# Antibody Fv substitutions against an actinomycete carrier domain-containing protein

Target, a carrier domain-containing protein from Actinomycetes: MGEDEAVALVTTLICRFRKVEASQVPPDADLADTLGFDSLDAAEILAAVHKETGREVEVCSMADLSTVAGIARHLVAAGAGS

Starting Fv (all chains numbered sequentially): VH: QVQLVQSGAEVKKPGASVKVSCKASGYNILGYHMSWVRQAPGQGLEWMGWIVPRFGITNYAQKLQGRVTMTTDTSTSTAYMELRSLRSDDTAVYYCARGPRKDWGDFDLWGRGTLVTVSS VL: DIQMTQSPSSVSASVGDRVTITCRASQGISNWLAWYQQKPGKAPKLLIYAASSLQSGVPSRFSGSGSGTDFTLTISSLQPEDFATYYCQQYLYLPFTFGGGTKVEIK

Folding the sequences together gives this model.
Amino acid sequence: MGEDEAVALVTTLICRFRKVEASQVPPDADLADTLGFDSLDAAEILAAVHKETGREVEVCSMADLSTVAGIARHLVAAGAGS
Amino acid sequence: QVQLVQSGAEVKKPGASVKVSCKASGYNILGYHMSWVRQAPGQGLEWMGWIVPRFGITNYAQKLQGRVTMTTDTSTSTAYMELRSLRSDDTAVYYCARGPRKDWGDFDLWGRGTLVTVSS
Amino acid sequence: DIQMTQSPSSVSASVGDRVTITCRASQGISNWLAWYQQKPGKAPKLLIYAASSLQSGVPSRFSGSGSGTDFTLTISSLQPEDFATYYCQQYLYLPFTFGGGTKVEIK
């Protein structure tokens, strides 16, 4: 899975869960600041990614879970690090 | 009263498994995440991994990957940590610790600990 | 893994003393650092989170400072109940890691 594809997936999941438009979820925007995300919201997205893709996301940096781009990077890395 | 109540001390032989329980009372475990931290006698603290009960996702310390399983039973508000293929250097007090919703790893509530002794 | 180096490993002090404990991370962790107090036979107790934020119910004689790699816990006037072992812990990178501890003892 490529990075653009990972960003699109994560964006789609967030838009579904928060009933927002993709334009409201820029990849580099801080999800806590823009959508009020906490660690449970990040966990929900990680679980949904696993359900949709079968990929286990290896979390390395807790700060990276604060953006769509950060979560997408972990998803890309999970597929590469098999 | 908000507390984490852990199962009692265990004595095991090398190669066995142990499963420690941690019952949460006075708060909703679905609103938080739970870590397990161990402390060998006279030594410091070692994080073992976390579970998010609401979603069932886990992350284990790489050192323990393949030997540890963390689960929850939400109907009894109880978290479990199972450590397999025990070695003498697994002798430690095992703590469950709750992380706050904002952050994952600054543990604001701890169980009293469960001593697990592994001896031949 | 992020190495957390505490110093000193022990401090001998009297009631009323100002005690300073340091913690250094092997790479930058911003302010994602906690301090714990642990008494013998007891679980750790959170004192400070986010490097400098005082946990509810913790006496104001405890304070934390620092950012990046260098952090300090200060007890402004040591009380009899403060004789314990203190641990720092980073929670930015997995695995979460603790310092080796600083034992504060009666002089």

All structures and effects on binding are computed estimates that have not been tested experimentally.

## The VH loops and the target's Ser39–Ala47 helix

Step 1 applies VH p.Ile57Leu + p.Pro100Thr to the starting Fv. Ile57 in CDR-H2 rests on target Ala43, Leu46 and Ala47, while Pro100 in CDR-H3 grazes target Ser39. The predicted effect is positive, and this variant becomes the current lead. Leu57 keeps Ala43 and Leu46, and Thr100 remains peripheral. These contacts explain little, and neither substitution can be credited alone.

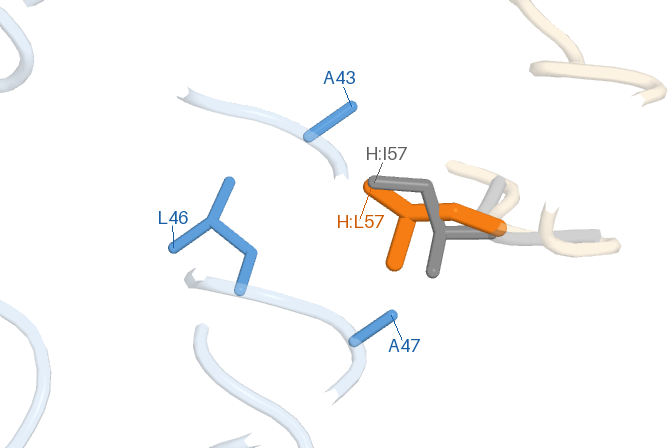
VH p.Ile57Leu beside target Ala43, Leu46 and Ala47, with the old side chain gray, the new one orange and target residues blue. The close-ups each come from a single predicted structure, whose polar contacts are dashed; the text follows the consensus of the predictions, so the two can differ.

Step 2, VH p.Leu30Asn, alters a CDR-H1 residue that brushes target Leu40. The modelled interface is essentially unchanged, so the current lead stands. Asn30 is equally marginal, which probably makes polarity unimportant here.

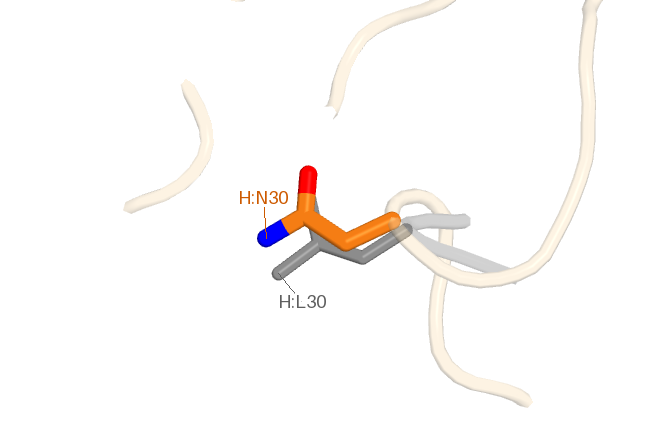
VH p.Leu30Asn, with no target residue near enough to be drawn.

In step 3, VH p.Asn59Val + p.Arg101Phe, CDR-H2 Asn59 only skims target Val59. CDR-H3 Arg101 forms a salt bridge with target Asp38, hydrogen-bonds through its backbone to Ser39 and lies against Leu40. The variant is expected to be a weaker binder and is dropped. VH Val59 has no stable contact, and Phe101 preserves everything but the salt bridge. Losing that charge pair is a plausible cause, though it is not isolated.

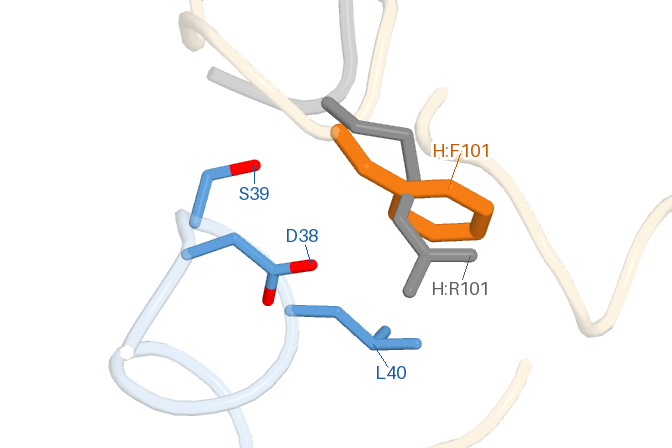
VH p.Arg101Phe with target Asp38, Ser39 and Leu40.

## The surroundings of target Met62

Step 4 combines VL p.Leu92Phe + p.Phe96Tyr in CDR-L3. Leu92 shares a main-chain hydrogen bond with target Met62 and touches Ala63, and Phe96 meets Met62. The modelled interface deteriorates, and the pair is set aside. Both new residues keep these contacts, leaving the cause unclear. Extra bulk at 92 or a hydroxyl beside the nonpolar methionine could contribute.

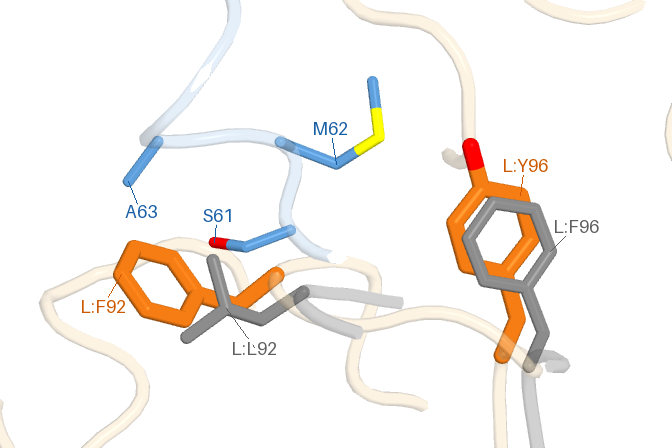
VL p.Leu92Phe + p.Phe96Tyr with target Ser61, Met62 and Ala63.

Step 5, VH p.Trp104Asn, replaces a CDR-H3 ring spanning target Ser39, Ala42, Ala43 and Met62. The predicted effect is negative, and Trp104 stays. Asn104 reaches only Ser39. VH Trp50 and Val52 gain contacts around target Val59, but VH Leu57 leaves Ala43, VL Tyr93 leaves Ser61, and VL Leu92 loses its hydrogen bond. A small amide apparently cannot bridge the two target segments as the broad indole does.

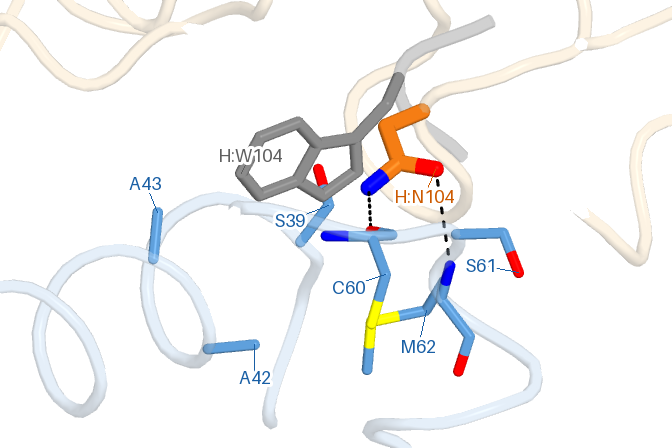
VH p.Trp104Asn with target Ser39, Ala42, Ala43 and Cys60 to Met62.

Step 6 makes VL p.Phe96Leu alone, at the ring touching target Met62. A weaker binder is expected, so Phe96 is retained. Leu96 has no lasting target contact. Methionine packs well against aromatic rings, and the shorter leucine probably falls short of it.

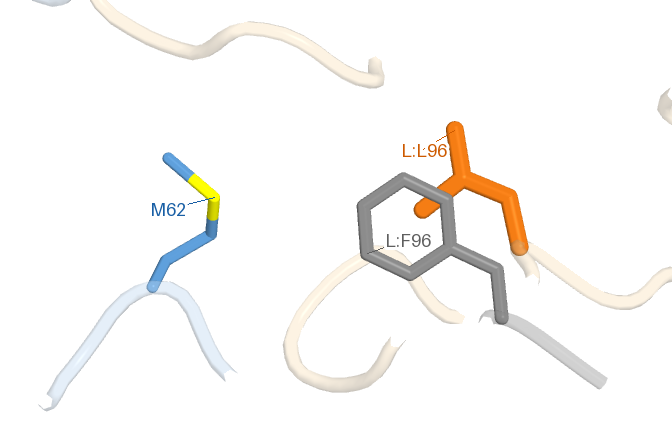
VL p.Phe96Leu with target Met62.

## The rim and the two contact patches

Step 7 introduces VH p.Gly31Asp + p.Asp106Val. Gly31 in CDR-H1 lies at the fringe of target Leu40, and Asp106 in CDR-H3 makes no consistent contact. The modelled interface improves, and the variant becomes the current lead. Asp31 still only grazes Leu40 and Val106 remains off the target, so contacts do not explain the gain. Relocating a negative charge or altering loop shape might matter.

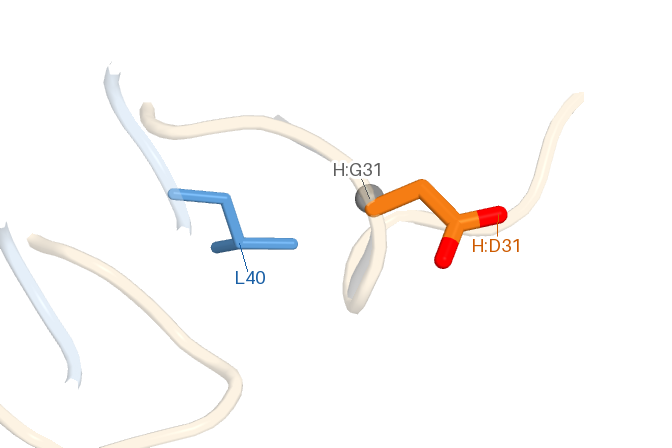
VH p.Gly31Asp with target Leu40.

Step 8 is VL p.Tyr91Leu + p.Leu94Trp, both in CDR-L3. Tyr91 lightly touches target Met62, while Leu94 contacts Val59 and Met62 and pairs its backbone with Cys60. The predicted effect is strongly negative, and neither is kept. Leu91 loses contact, whereas Trp94 spreads across Val59 to Met62 and adds a hydrogen bond to the Val59 backbone. VH His33 gains target Leu40, but VH Trp50 loses Met62, Trp104 loses Ala42, and Thr100 loses a hydrogen bond to Ser39. The large ring may gain local contacts at the expense of overall fit, although Leu91 could also be responsible.

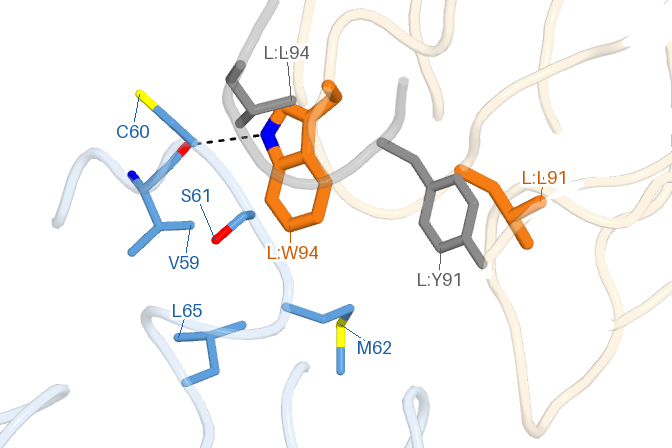
VL p.Tyr91Leu + p.Leu94Trp with target Val59 to Met62 and Leu65.

Step 9 pairs VH p.Phe55Leu + p.Arg101Tyr. CDR-H2 Phe55 covers target Leu40, Ala43, Glu44 and Ala47, and Arg101 engages Asp38 to Leu40. This is expected to be a much weaker binder and is discarded. The model cannot place it reliably, so new contacts are unknown. Removing both the ring and the positive charge may leave too little hold on the helix.

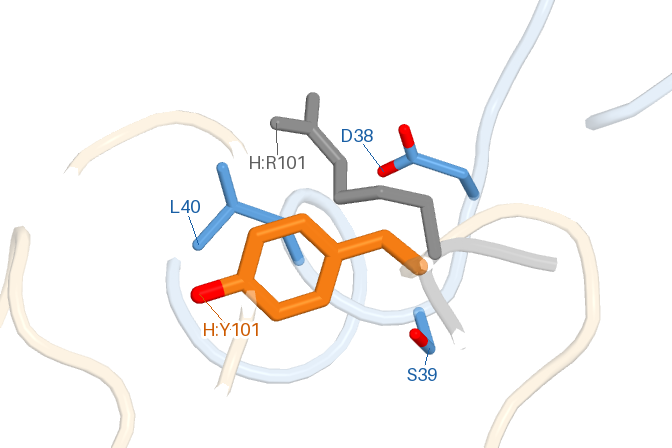
VH p.Arg101Tyr with target Asp38, Ser39 and Leu40.

## CDR-L3 and CDR-H2

Step 10, VL p.Leu92Ile, concerns the residue bonded to the target Met62 backbone and touching Ala63. The predicted effect is neutral, and Leu92 remains. Ile92 keeps both interactions, although VH Trp50 slips off Met62. A main-chain bond can plausibly accommodate either isomer.

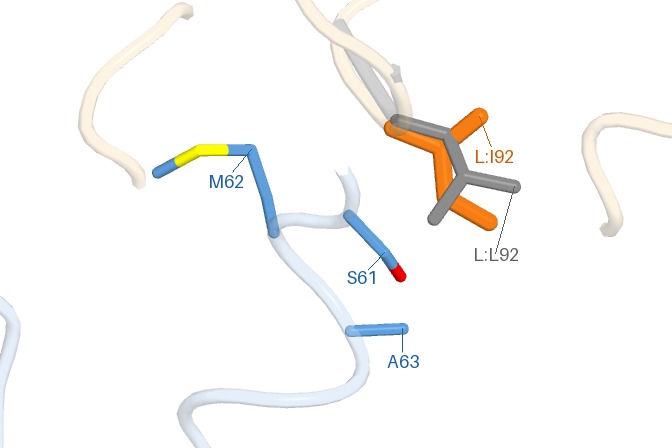
VL p.Leu92Ile with target Ser61, Met62 and Ala63.

Step 11 joins VH p.Val52Tyr + VL p.Leu92Tyr. CDR-H2 Val52 sits on target Ala43, and Leu92 adjoins Met62 and Ala63. The modelled interface deteriorates sharply, and the current lead is unchanged. No trustworthy binding arrangement emerges. Each tyrosine would face an alanine approached by a smaller residue before, so crowding at either site is possible.

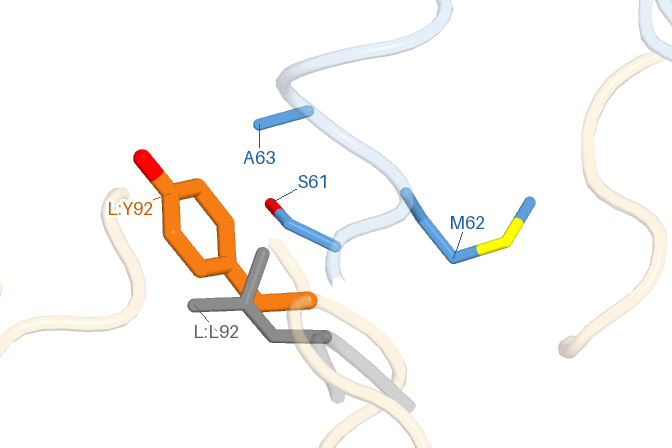
VL p.Leu92Tyr with target Ser61, Met62 and Ala63.

Step 12, VH p.Phe55Thr + VL p.Leu92Phe, changes the ring over target Leu40, Ala43, Glu44 and Ala47, along with the neighbour of Met62 and Ala63. A far weaker binder is expected, and the pair is rejected. Thr55 retains only Glu44 and Ala47, Phe92 keeps the leucine's contacts, and VH Trp50 loses Met62. A new salt bridge from VH Arg54 to target Glu44 does not compensate. Reduced helix coverage is a likely factor, though Phe92 may share the cost.

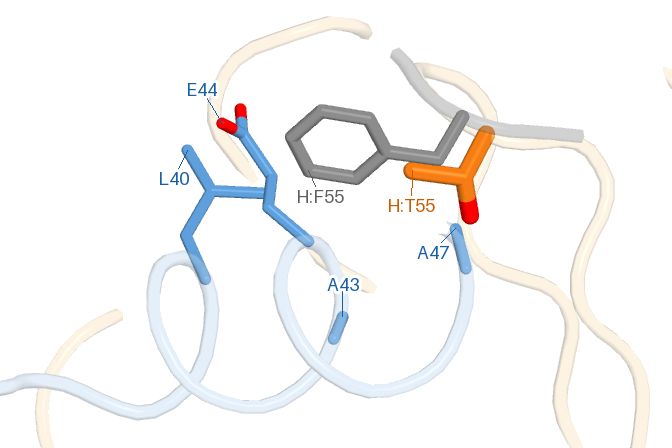
VH p.Phe55Thr with target Leu40, Ala43, Glu44 and Ala47.

Step 13 makes VL p.Leu94Phe, where leucine touches target Val59 and Met62 and hydrogen-bonds to Cys60. The predicted effect is negative, so Leu94 stays. Phe94 preserves these interactions and adds packing against Cys60, but VH Trp50 loses Met62. That loss also occurs in neutral step 10 and is insufficient as an explanation. Together with Trp94, the result suggests that rings fit this site poorly.

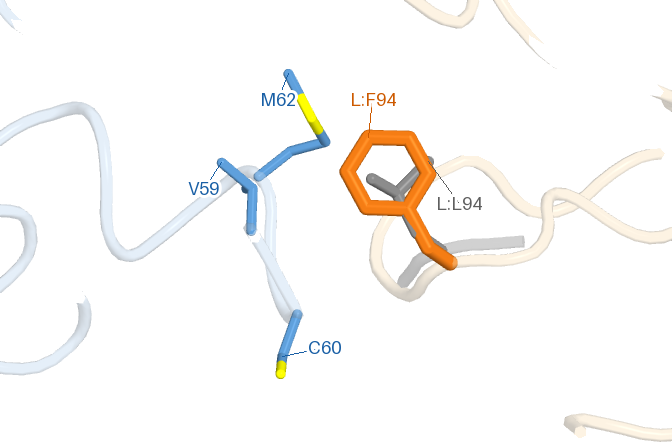
VL p.Leu94Phe with target Val59, Cys60 and Met62.

In step 14, VL p.Leu92Met again varies the residue beside target Met62 and Ala63. The variant is expected to bind about as well as the current lead and is not adopted. VL Met92 keeps the backbone bond and the Ala63 contact, suggesting that medium-sized, nonaromatic hydrophobic residues are interchangeable here.

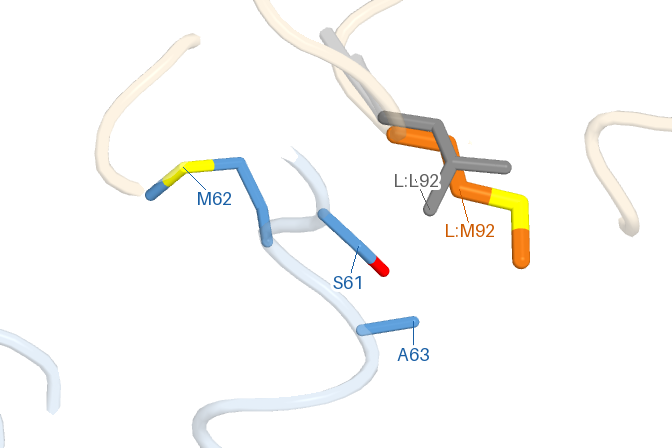
VL p.Leu92Met with target Ser61, Met62 and Ala63.

## CDR-H3 and the helix face

Step 15 is VH p.Leu57His + p.Arg101Ser. Leu57 lies on target Ala43 and Leu46, and Arg101 on Asp38 to Leu40. The modelled interface deteriorates markedly, and both are left out. His57 merely skims target Leu46, Val57 and Val59. Ser101 keeps the Ser39 hydrogen bonds but loses Asp38 and Leu40. VH Trp50 and Asn59 engage target Val59, while VL Leu94 releases it. The loss of both nonpolar packing and the salt bridge probably outweighs those gains.

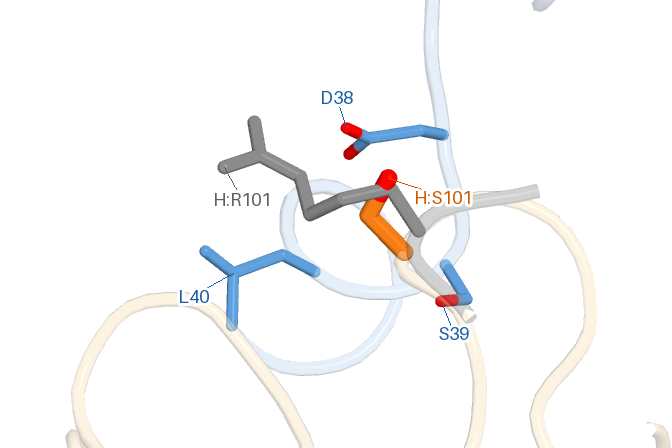
VH p.Arg101Ser with target Asp38, Ser39 and Leu40.

Step 16, VH p.Gly99Ala, adds a methyl group to a CDR-H3 residue without a persistent target contact. The predicted effect is positive, making this the current lead. Ala99 also stays off the target. However, VH His33 gains a hydrogen bond to the target Ser39 backbone and joins VH Arg54 against Leu40, while VH Phe55 gives up Leu40 and Thr100 its Ser39 bond. Alanine may restrict the loop and so reposition nearby residues.

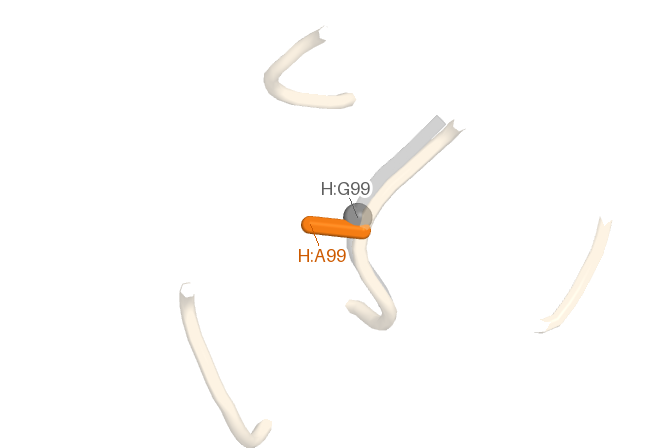
VH p.Gly99Ala, with no target residue near enough to be drawn.

## The complete interface

The best design carries VH p.Gly31Asp + p.Ile57Leu + p.Gly99Ala + p.Pro100Thr + p.Asp106Val, with VL unchanged. Its interface is modelled with confidence, and it is expected to be a much stronger binder than the starting Fv.

Final Fv: VH: QVQLVQSGAEVKKPGASVKVSCKASGYNILDYHMSWVRQAPGQGLEWMGWIVPRFGLTNYAQKLQGRVTMTTDTSTSTAYMELRSLRSDDTAVYYCARATRKDWGVFDLWGRGTLVTVSS VL: DIQMTQSPSSVSASVGDRVTITCRASQGISNWLAWYQQKPGKAPKLLIYAASSLQSGVPSRFSGSGSGTDFTLTISSLQPEDFATYYCQQYLYLPFTFGGGTKVEIK

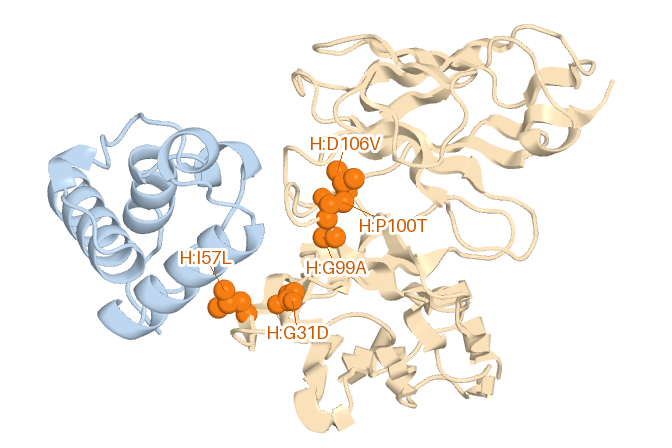
The final complex, with the target pale blue, the Fv pale orange and side chains that differ from the start as orange spheres.

The predictions favor a binder that holds the target's Ser39–Ala47 helix and Val59–Leu65 segment together. The clearest requirements are a broad aromatic at VH Trp104, bridging both, and a ring at VL Phe96 against target Met62. Leucine suits VL 94, and leucine, isoleucine or methionine suits VL 92, with both positions hydrogen-bonding through the backbone.

Along the helix, the models favor compact VH Val52, aromatic Phe55 and aliphatic Leu57 over the nonpolar face around target Ala43, with positively charged VH Arg101 opposite target Asp38. Support for these comes only from paired substitutions. Peripheral positions also deserve attention, since alanine at VH 99 helps without touching the target.

The predictions argue against shrinking the contacting aromatics, removing the charge at VH 101, or placing rings at VL 94 and, less certainly, at VL 92 or VH 52.